Nanobody mutations against a helix-turn-helix domain-containing protein

The target is a helix-turn-helix domain-containing protein.

Target sequence: MFENYDDVVHVEDLMEMLDIGRNKAYELLQSGKVKSFKIGKSYRIPKVCIQQYVLSKVNMKIEEFTGNSY

Starting nanobody, numbered sequentially along the chain: QVQLVESGGGLVQAGGSLRLSCAASGSISAFFMTGWYRQAPGKQRELVAAIILDYITVYADSVKGRFTISRGNAKNTVYLQMNSLSVEDTAVYYCAADDFWGGQVDLEHVENPYWGQGTQVTVSS

Backbone model:
């Protein structure tokens, strides 16, 4: 997943990878939904953290579809 | 509770090398960040090097090419290999760990990490 991206990416890459705008990208980073670290004012985003975010959305969709009812 | 213990500090001549170790009590291998900071007399504590997710390494510009941070395979241990030391490297070196509680980690302004007690490194000419 995301084979053409480096192991650590920047916000512009996150926007392209998820097909989202800058405001949404910063919202994901600031909320911790996509784990990251900062050096100065620059976000550094491990690719695996983006992959984990994408997988968490897929898992939520699967649960809704199956209707994990009791 | 987590305790971090630094070792390997000491007195060394300029151009020499030292290897610092940071050992954790308990299970901290899952920390988002483990790193080394230093504080010289009259200066603020500054980032030296960090490991993120056990494989991503970050270095301050002043130590790139001279220092290497690494992870021990068998234990919750992080090393800092310090080569080509100069007088400007004289400081107390602290180990820090952060579990990403609260959503992001600012490597230059770590708010609430676990800290070690520090180990003195003194470089003489």
């Amino acid at each position: 997943m995301f084979e053409n991206y480096d192991d650590v990416v920047h916000v512009e890459d996150l926007m392209e990878m998820l097909d989202i705008g800058r405001n949404k990208a910063y919202e994901l980073l600031q909320s911790g939904k996509v784990k990251s670290f900062k050096i100065g004012k620059s976000y550094r985003i491990p690719k695996v953290c983006i992959q984990q975010y994408v997988l968490s959305k897929v898992n939520m969709k699967i649960e809704e579809f199956t209707g994990n009812s009791y | 509770q987590v305790q971090l213990v630094e070792s390997g500090g000491g007195l060394v001549q300029a151009g020499g090398s030292l290897r610092l170790s940071c050992a954790a009590s308990g299970s901290i291998s899952a920390f988002f960040m483990t790193g080394w900071y230093r504080q010289a007399p009259g200066k603020q504590r500054e980032l030296v090097a960090a490991i993120i997710l056990d494989y991503i390494t970050v270095y301050a510009d002043s130590v790139k090419g001279r220092f290497t941070i690494s992870r021990g395979n068998a234990k919750n241990t992080v090393y800092l290999q310090m080569n080509s030391l100069s007088v400007e490297d004289t400081a107390v070196y602290y180990c820090a760990a952060d579990d990403f509680w609260g959503g992001q980690v600012d490597l230059e302004h770590v708010e609430n990490p676990y800290w070690g007690q520090g180990t003195q490194v003194t470089v003489s000419s």

All structures and outcomes here are computed, not measured, and real binding may differ.

1. The first candidate carries I52→W and L53→M in the binder's CDR2 and is far less likely to bind, by the model. In the starting design, I52 rests against target F37 and L53 against target P46. The mutant cannot be placed reliably, so there are no new contacts to read. Tryptophan may be too bulky beside F37, but its effect cannot be separated from that of methionine. The starting design remains the incumbent.

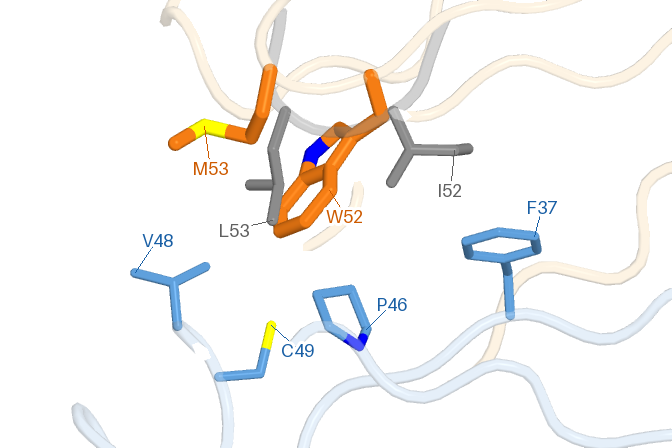
I52→W and L53→M near target F37 and P46, with old side chains gray, new ones orange and target residues blue. These views use one predicted model apiece and draw its polar contacts as dashes; only those that persist from model to model count as bonds in the text.

2. With I56→L in CDR2 and V105→L in CDR3, computed binding is about unchanged. L56 still meets target V8 and P46 but loses F37. L105 reaches F37 and adds a backbone hydrogen bond with target S36 to the existing pairing with K38. Nearby, binder Q104 gains contact with target L29, and binder D106 forms a salt bridge with target K38. These additions bring no net advantage, and neither mutation is kept.

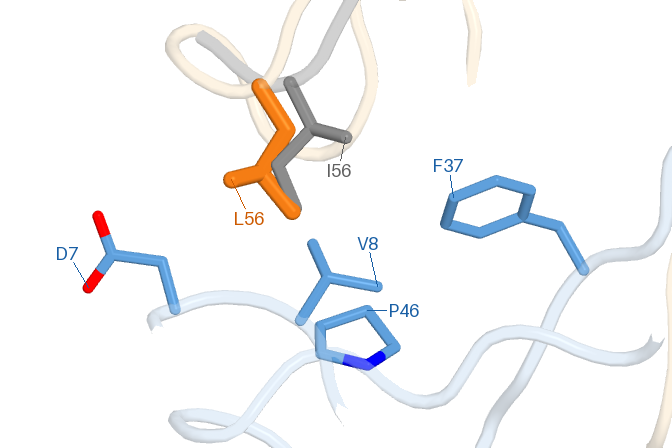
I56→L with target D7, V8, F37 and P46.

3. On its own, I52→L is predicted to weaken binding. Both side chains lie against target F37, so no lost contact explains the drop. Leucine matches isoleucine in size but branches farther from the backbone, which suggests that this CDR2 position is sensitive to shape. I52 stays.

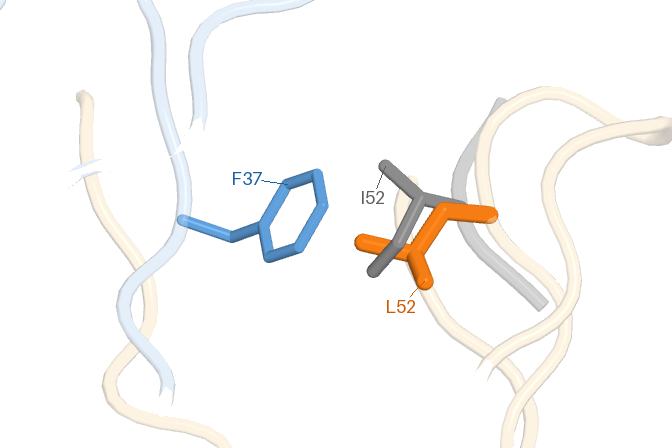
I52→L beside target F37.

4. Combining I52→G in CDR2 with V105→I in CDR3 is strongly disfavored by the calculation. No dependable complex emerges. Glycine removes the side chain that meets target F37 and may loosen the loop, while isoleucine adds just one carbon where the backbone pairs with target K38. Given candidate 3, position 52 is the likelier cause, though this pair cannot establish that. The incumbent stands.

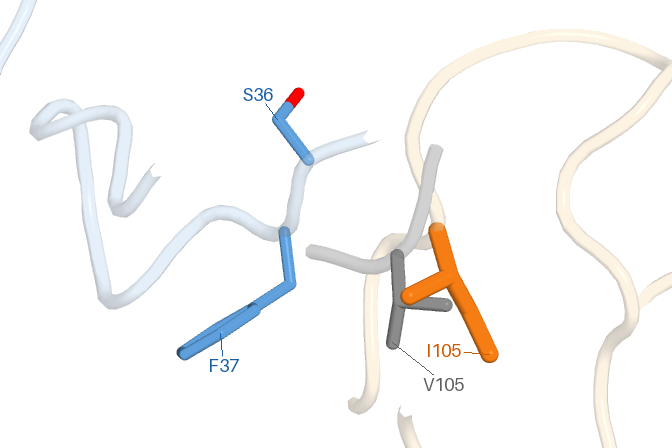
V105→I beside target S36 and F37.

5. The candidate with V58→I in CDR2 and Q104→Y in CDR3 ranks about level with the incumbent. I58 touches target F37 and I39, as valine does. Y104 gives up glutamine's hydrogen bond to target Y43 but lies against both Y43 and K38, while binder Y55 loses contact with target D7. The gains and losses may cancel, and the pair is set aside.

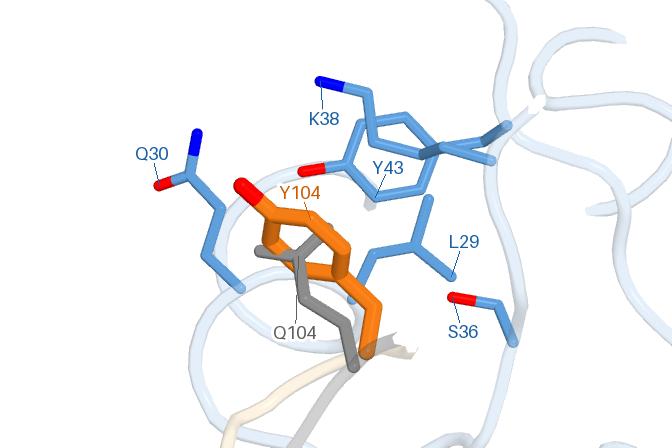
Q104→Y among target L29, K38 and Y43.

6. Y55→H in CDR2 and V105→T in CDR3 leave predicted binding much the same. The smaller histidine only grazes target D7, which tyrosine leans on. T105 keeps the backbone pairing with target K38, extends it to S36, hydrogen-bonds to K35 and contacts F37. The backbones of binder W101 and G103 also bond to target K35, and binder Q104 trades its hydrogen bond to target Y43 for contact with K38. New polar contacts may only repay the cost of displacing water. Neither mutation is carried forward.

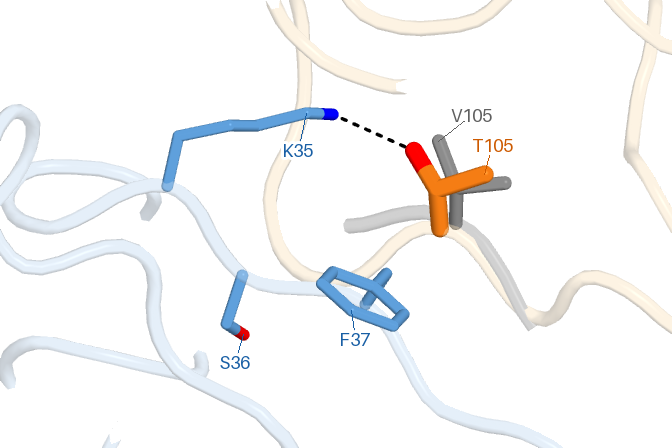
V105→T with target K35, S36 and F37.

7. Computed binding goes down with L53→Y in CDR2 and V105→M in CDR3. Y53 leaves target P46, leucine's partner, to touch V48 and hydrogen-bond to Q52. M105 pairs through its backbone with target S36 and K38. Losing the nonpolar fit against P46 could be the cost, as could a long, flexible side chain at 105. Both mutations are dropped.

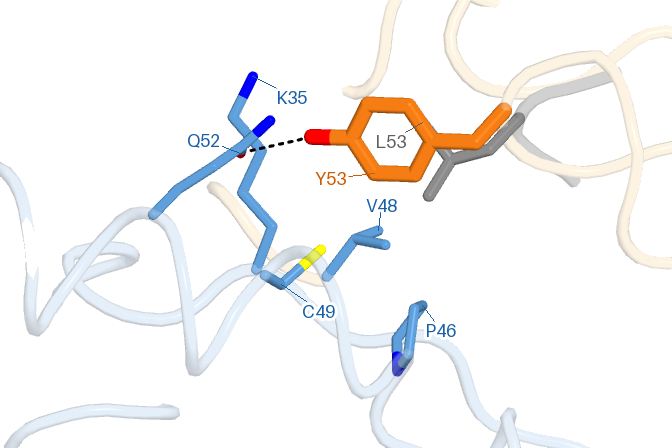
L53→Y near target P46, V48 and Q52.

8. Together, Q104→P and V105→I in CDR3 are predicted to strengthen binding. P104 stays against target Y43 without glutamine's hydrogen bond, and I105 preserves the backbone pairing with target K38, so the contacts alone do not explain the gain. Proline restricts the backbone and isoleucine favors an extended chain, which may hold the loop ready to meet the target's strand. Neither can be credited alone, although this result points further toward glycine as the problem in candidate 4. This candidate becomes the incumbent.

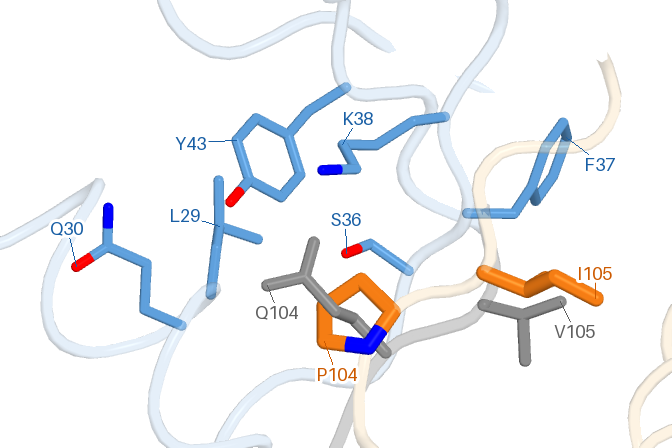
Q104→P and V105→I with target S36, F37, K38 and Y43.

9. With F32→L in CDR1 and P104→Y in CDR3, the design ranks lower than the new incumbent. Binder F32 spans target K35, S36 and F37, whereas leucine finds no lasting partner. Y104 reaches target S36 and K38 as well as Y43. Elsewhere in CDR3, W101 gains target K35 and I105 bonds to S36, while F100 loses target G32 and K35, and D106 loses K38. The missing ring at 32, the loss of proline's rigidity, or both could be responsible. F32 and P104 stay.

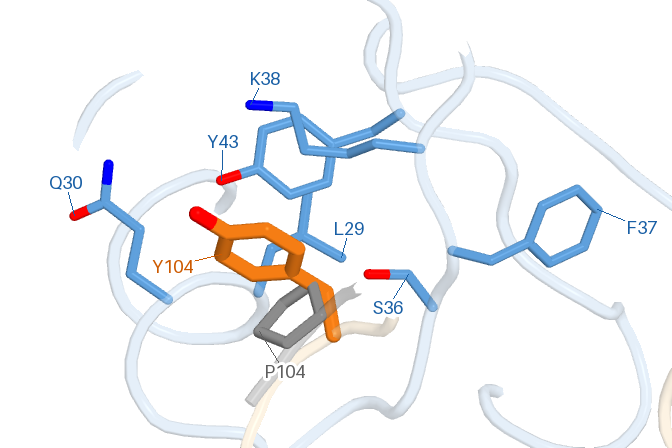
P104→Y among target S36, K38 and Y43.

10. The calculation disfavors Y55→R in CDR2 paired with P104→M in CDR3. R55 forms a salt bridge with target D7, which tyrosine only brushes in the incumbent, and M104 contacts target K38 along with Y43. Binder G103 and I105 gain backbone bonds to target S36, but binder F32 loses target F37, and F100 loses target G32 and K35. As in candidate 9, a decline accompanies the removal of proline, consistent with a role in shaping the loop. The incumbent is retained.

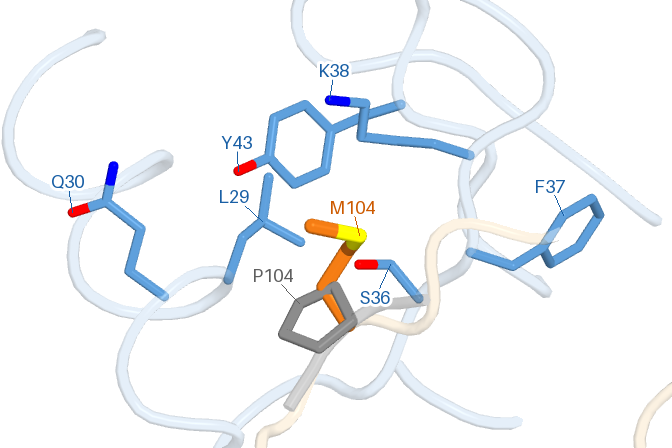
P104→M among target L29, K38 and Y43.

11. D106→H and L107→F, both in CDR3, send computed binding sharply down. In the incumbent, D106 touches target K38 and hydrogen-bonds to the backbone of G40, while L107 sits against target F37 and pairs with the K38 backbone. The model finds no trustworthy arrangement for the mutant. Adjacent rings may disrupt this close approach to the target's strand, though either mutation could be enough. Both are discarded.

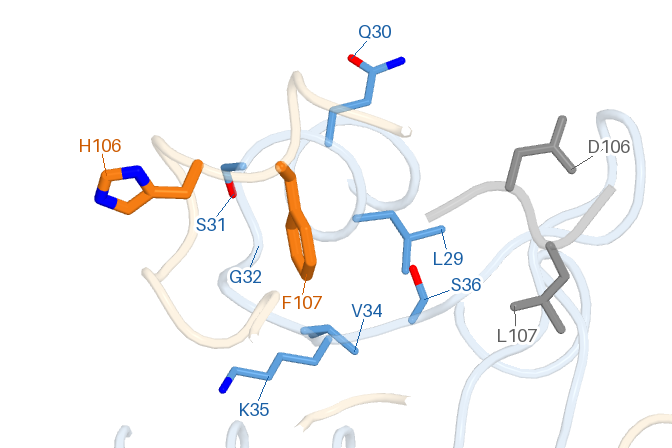
D106→H and L107→F, with the variant laid onto the incumbent's pose and target residues including L29, K35 and S36 drawn.

12. A candidate bearing F31→M in CDR1 and F100→E in CDR3 is about as likely to bind as the incumbent, by the model. Position 31 makes no persistent target contact with either side chain. F100 lies against target G32 and K35, whereas glutamate only skims K35 despite their opposite charges. New backbone hydrogen bonds from binder G102 and G103 to target K35, plus contact between P104 and target K38, may compensate. Neither mutation is adopted.

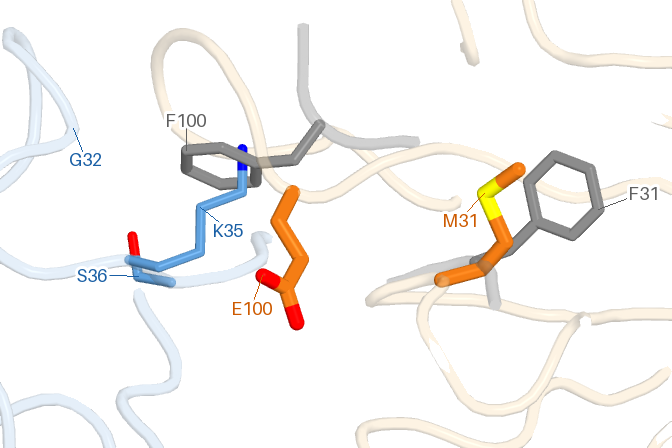
F100→E and F31→M with target G32, K35 and S36.

13. The single mutation D98→L in CDR3 is favored by the calculation. Neither side chain engages the target steadily, so the effect appears indirect. Binder P104 now also reaches target L29 and K38, and I105 adds a backbone bond to target S36, while binder F32 loses target K35. Replacing a charge with a nonpolar group near the base of CDR3 may settle the loop into a better-fitting shape. L98 joins P104 and I105 in the incumbent.

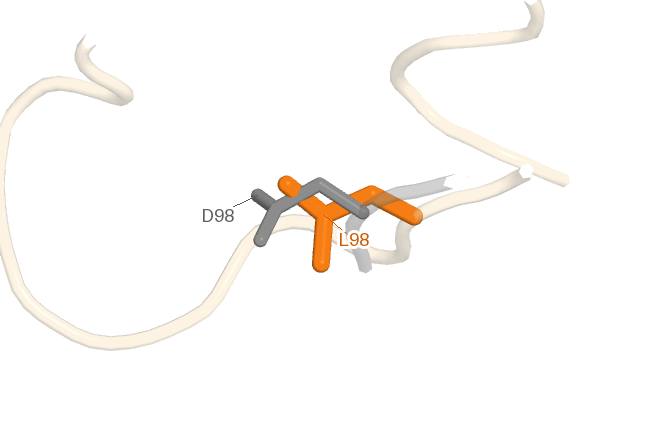
D98→L, with no target residue close enough to be drawn.

14. F100→E and I105→T in CDR3 are predicted to weaken binding greatly. E100 loses the contacts with target G32 and K35, though binder W101 picks up K35. T105 retains isoleucine's backbone bonds to target S36 and K38 and its contact with F37. The contacts hardly account for so large a fall, and each new residue appears in an earlier neutral pair, in candidates 6 and 12. Threonine's hydroxyl may suit F37 less well than isoleucine's hydrocarbon, or this version of the loop may not tolerate both polar changes. The incumbent holds.

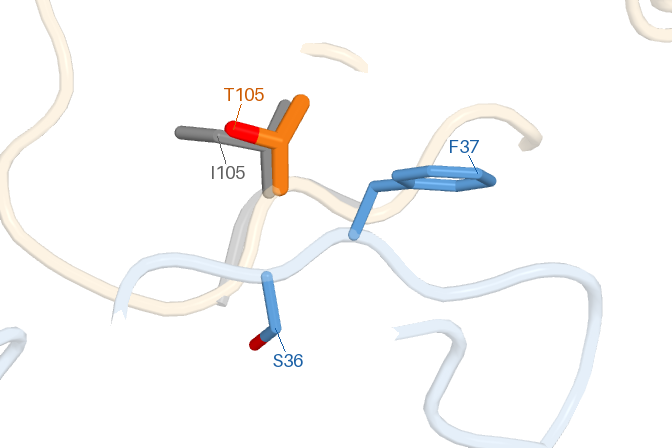
I105→T beside target S36 and F37.

15. Computed binding goes up with G102→D and E108→L in CDR3. Like glycine, D102 stays at the fringe of target S31 and G32. L108 rests against target G40, replacing glutamate's hydrogen bond to that backbone. Binder I56 gains target F37, and W101 both touches and hydrogen-bonds to target K35, while F32 loses target F37 and F100 loses target G32 and K35. Leucine may be easier to bury than a charged glutamate, but aspartate could also help by restricting the loop. Both mutations enter the incumbent.

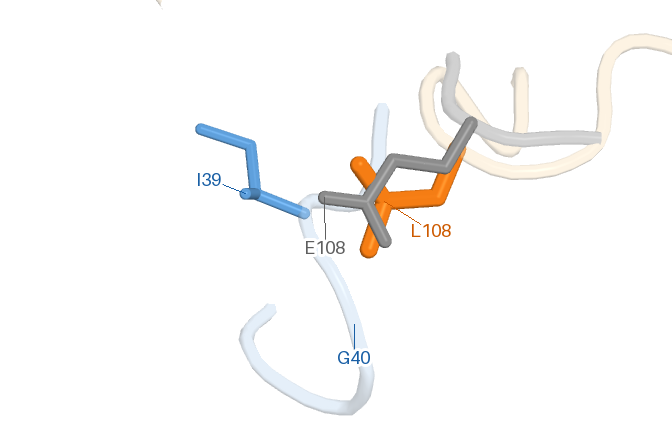
E108→L beside target I39 and G40.

16. The candidate with Y55→V in CDR2 and I105→W in CDR3 ranks far lower. In the incumbent, Y55 contacts target D7, and I105 lies against target F37 while pairing with S36 and K38. The mutant's position on the target is too uncertain to interpret. Tryptophan may crowd the paired backbones, and valine may be too short to reach D7. Neither is kept.

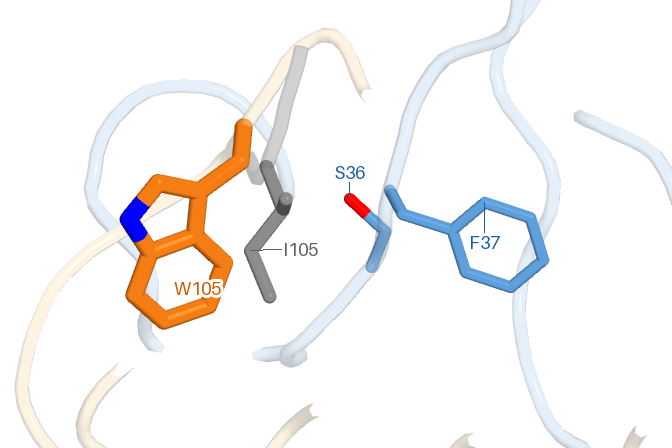
I105→W beside target S36 and F37.

The best design is candidate 15, which carries D98→L, G102→D, Q104→P, V105→I and E108→L. By the model, it is far more likely to bind than the start, and its interface is predicted with confidence.

Final sequence: QVQLVESGGGLVQAGGSLRLSCAASGSISAFFMTGWYRQAPGKQRELVAAIILDYITVYADSVKGRFTISRGNAKNTVYLQMNSLSVEDTAVYYCAALDFWDGPIDLLHVENPYWGQGTQVTVSS

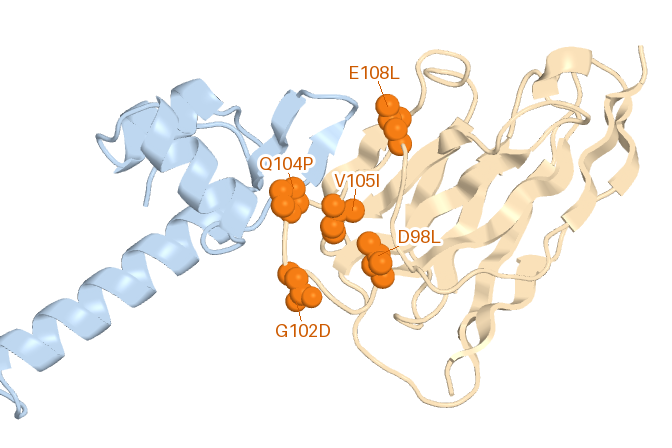
The whole final complex, with the target pale blue, the binder pale orange and side chains that differ from the start as orange spheres.

The predictions favor a binder that pairs its CDR3 backbone with target S36 and K38 and surrounds target F37 with aliphatic side chains. Binder I105 and L107 take part in both, and I52, I56 and V58 complete the cover over F37. Binder L53 meets target P46, Y55 meets D7, and the aromatic W101 lies along K35 and S36. Leucine is favored over aspartate at binder position 98, even without direct contact. Proline at 104 against target Y43 with isoleucine at 105, and aspartate at 102 with leucine at 108 against target G40, are supported only as pairs.

The predictions argue for keeping binder I52, where even leucine ranks lower. Less certainly, because these mutations come in pairs, they argue against replacing P104 or F32 and against aromatic rings at 53 or 105 through 107. Extra hydrogen bonds and salt bridges do not reliably raise computed binding, and nonpolar fit and loop shape appear to matter more.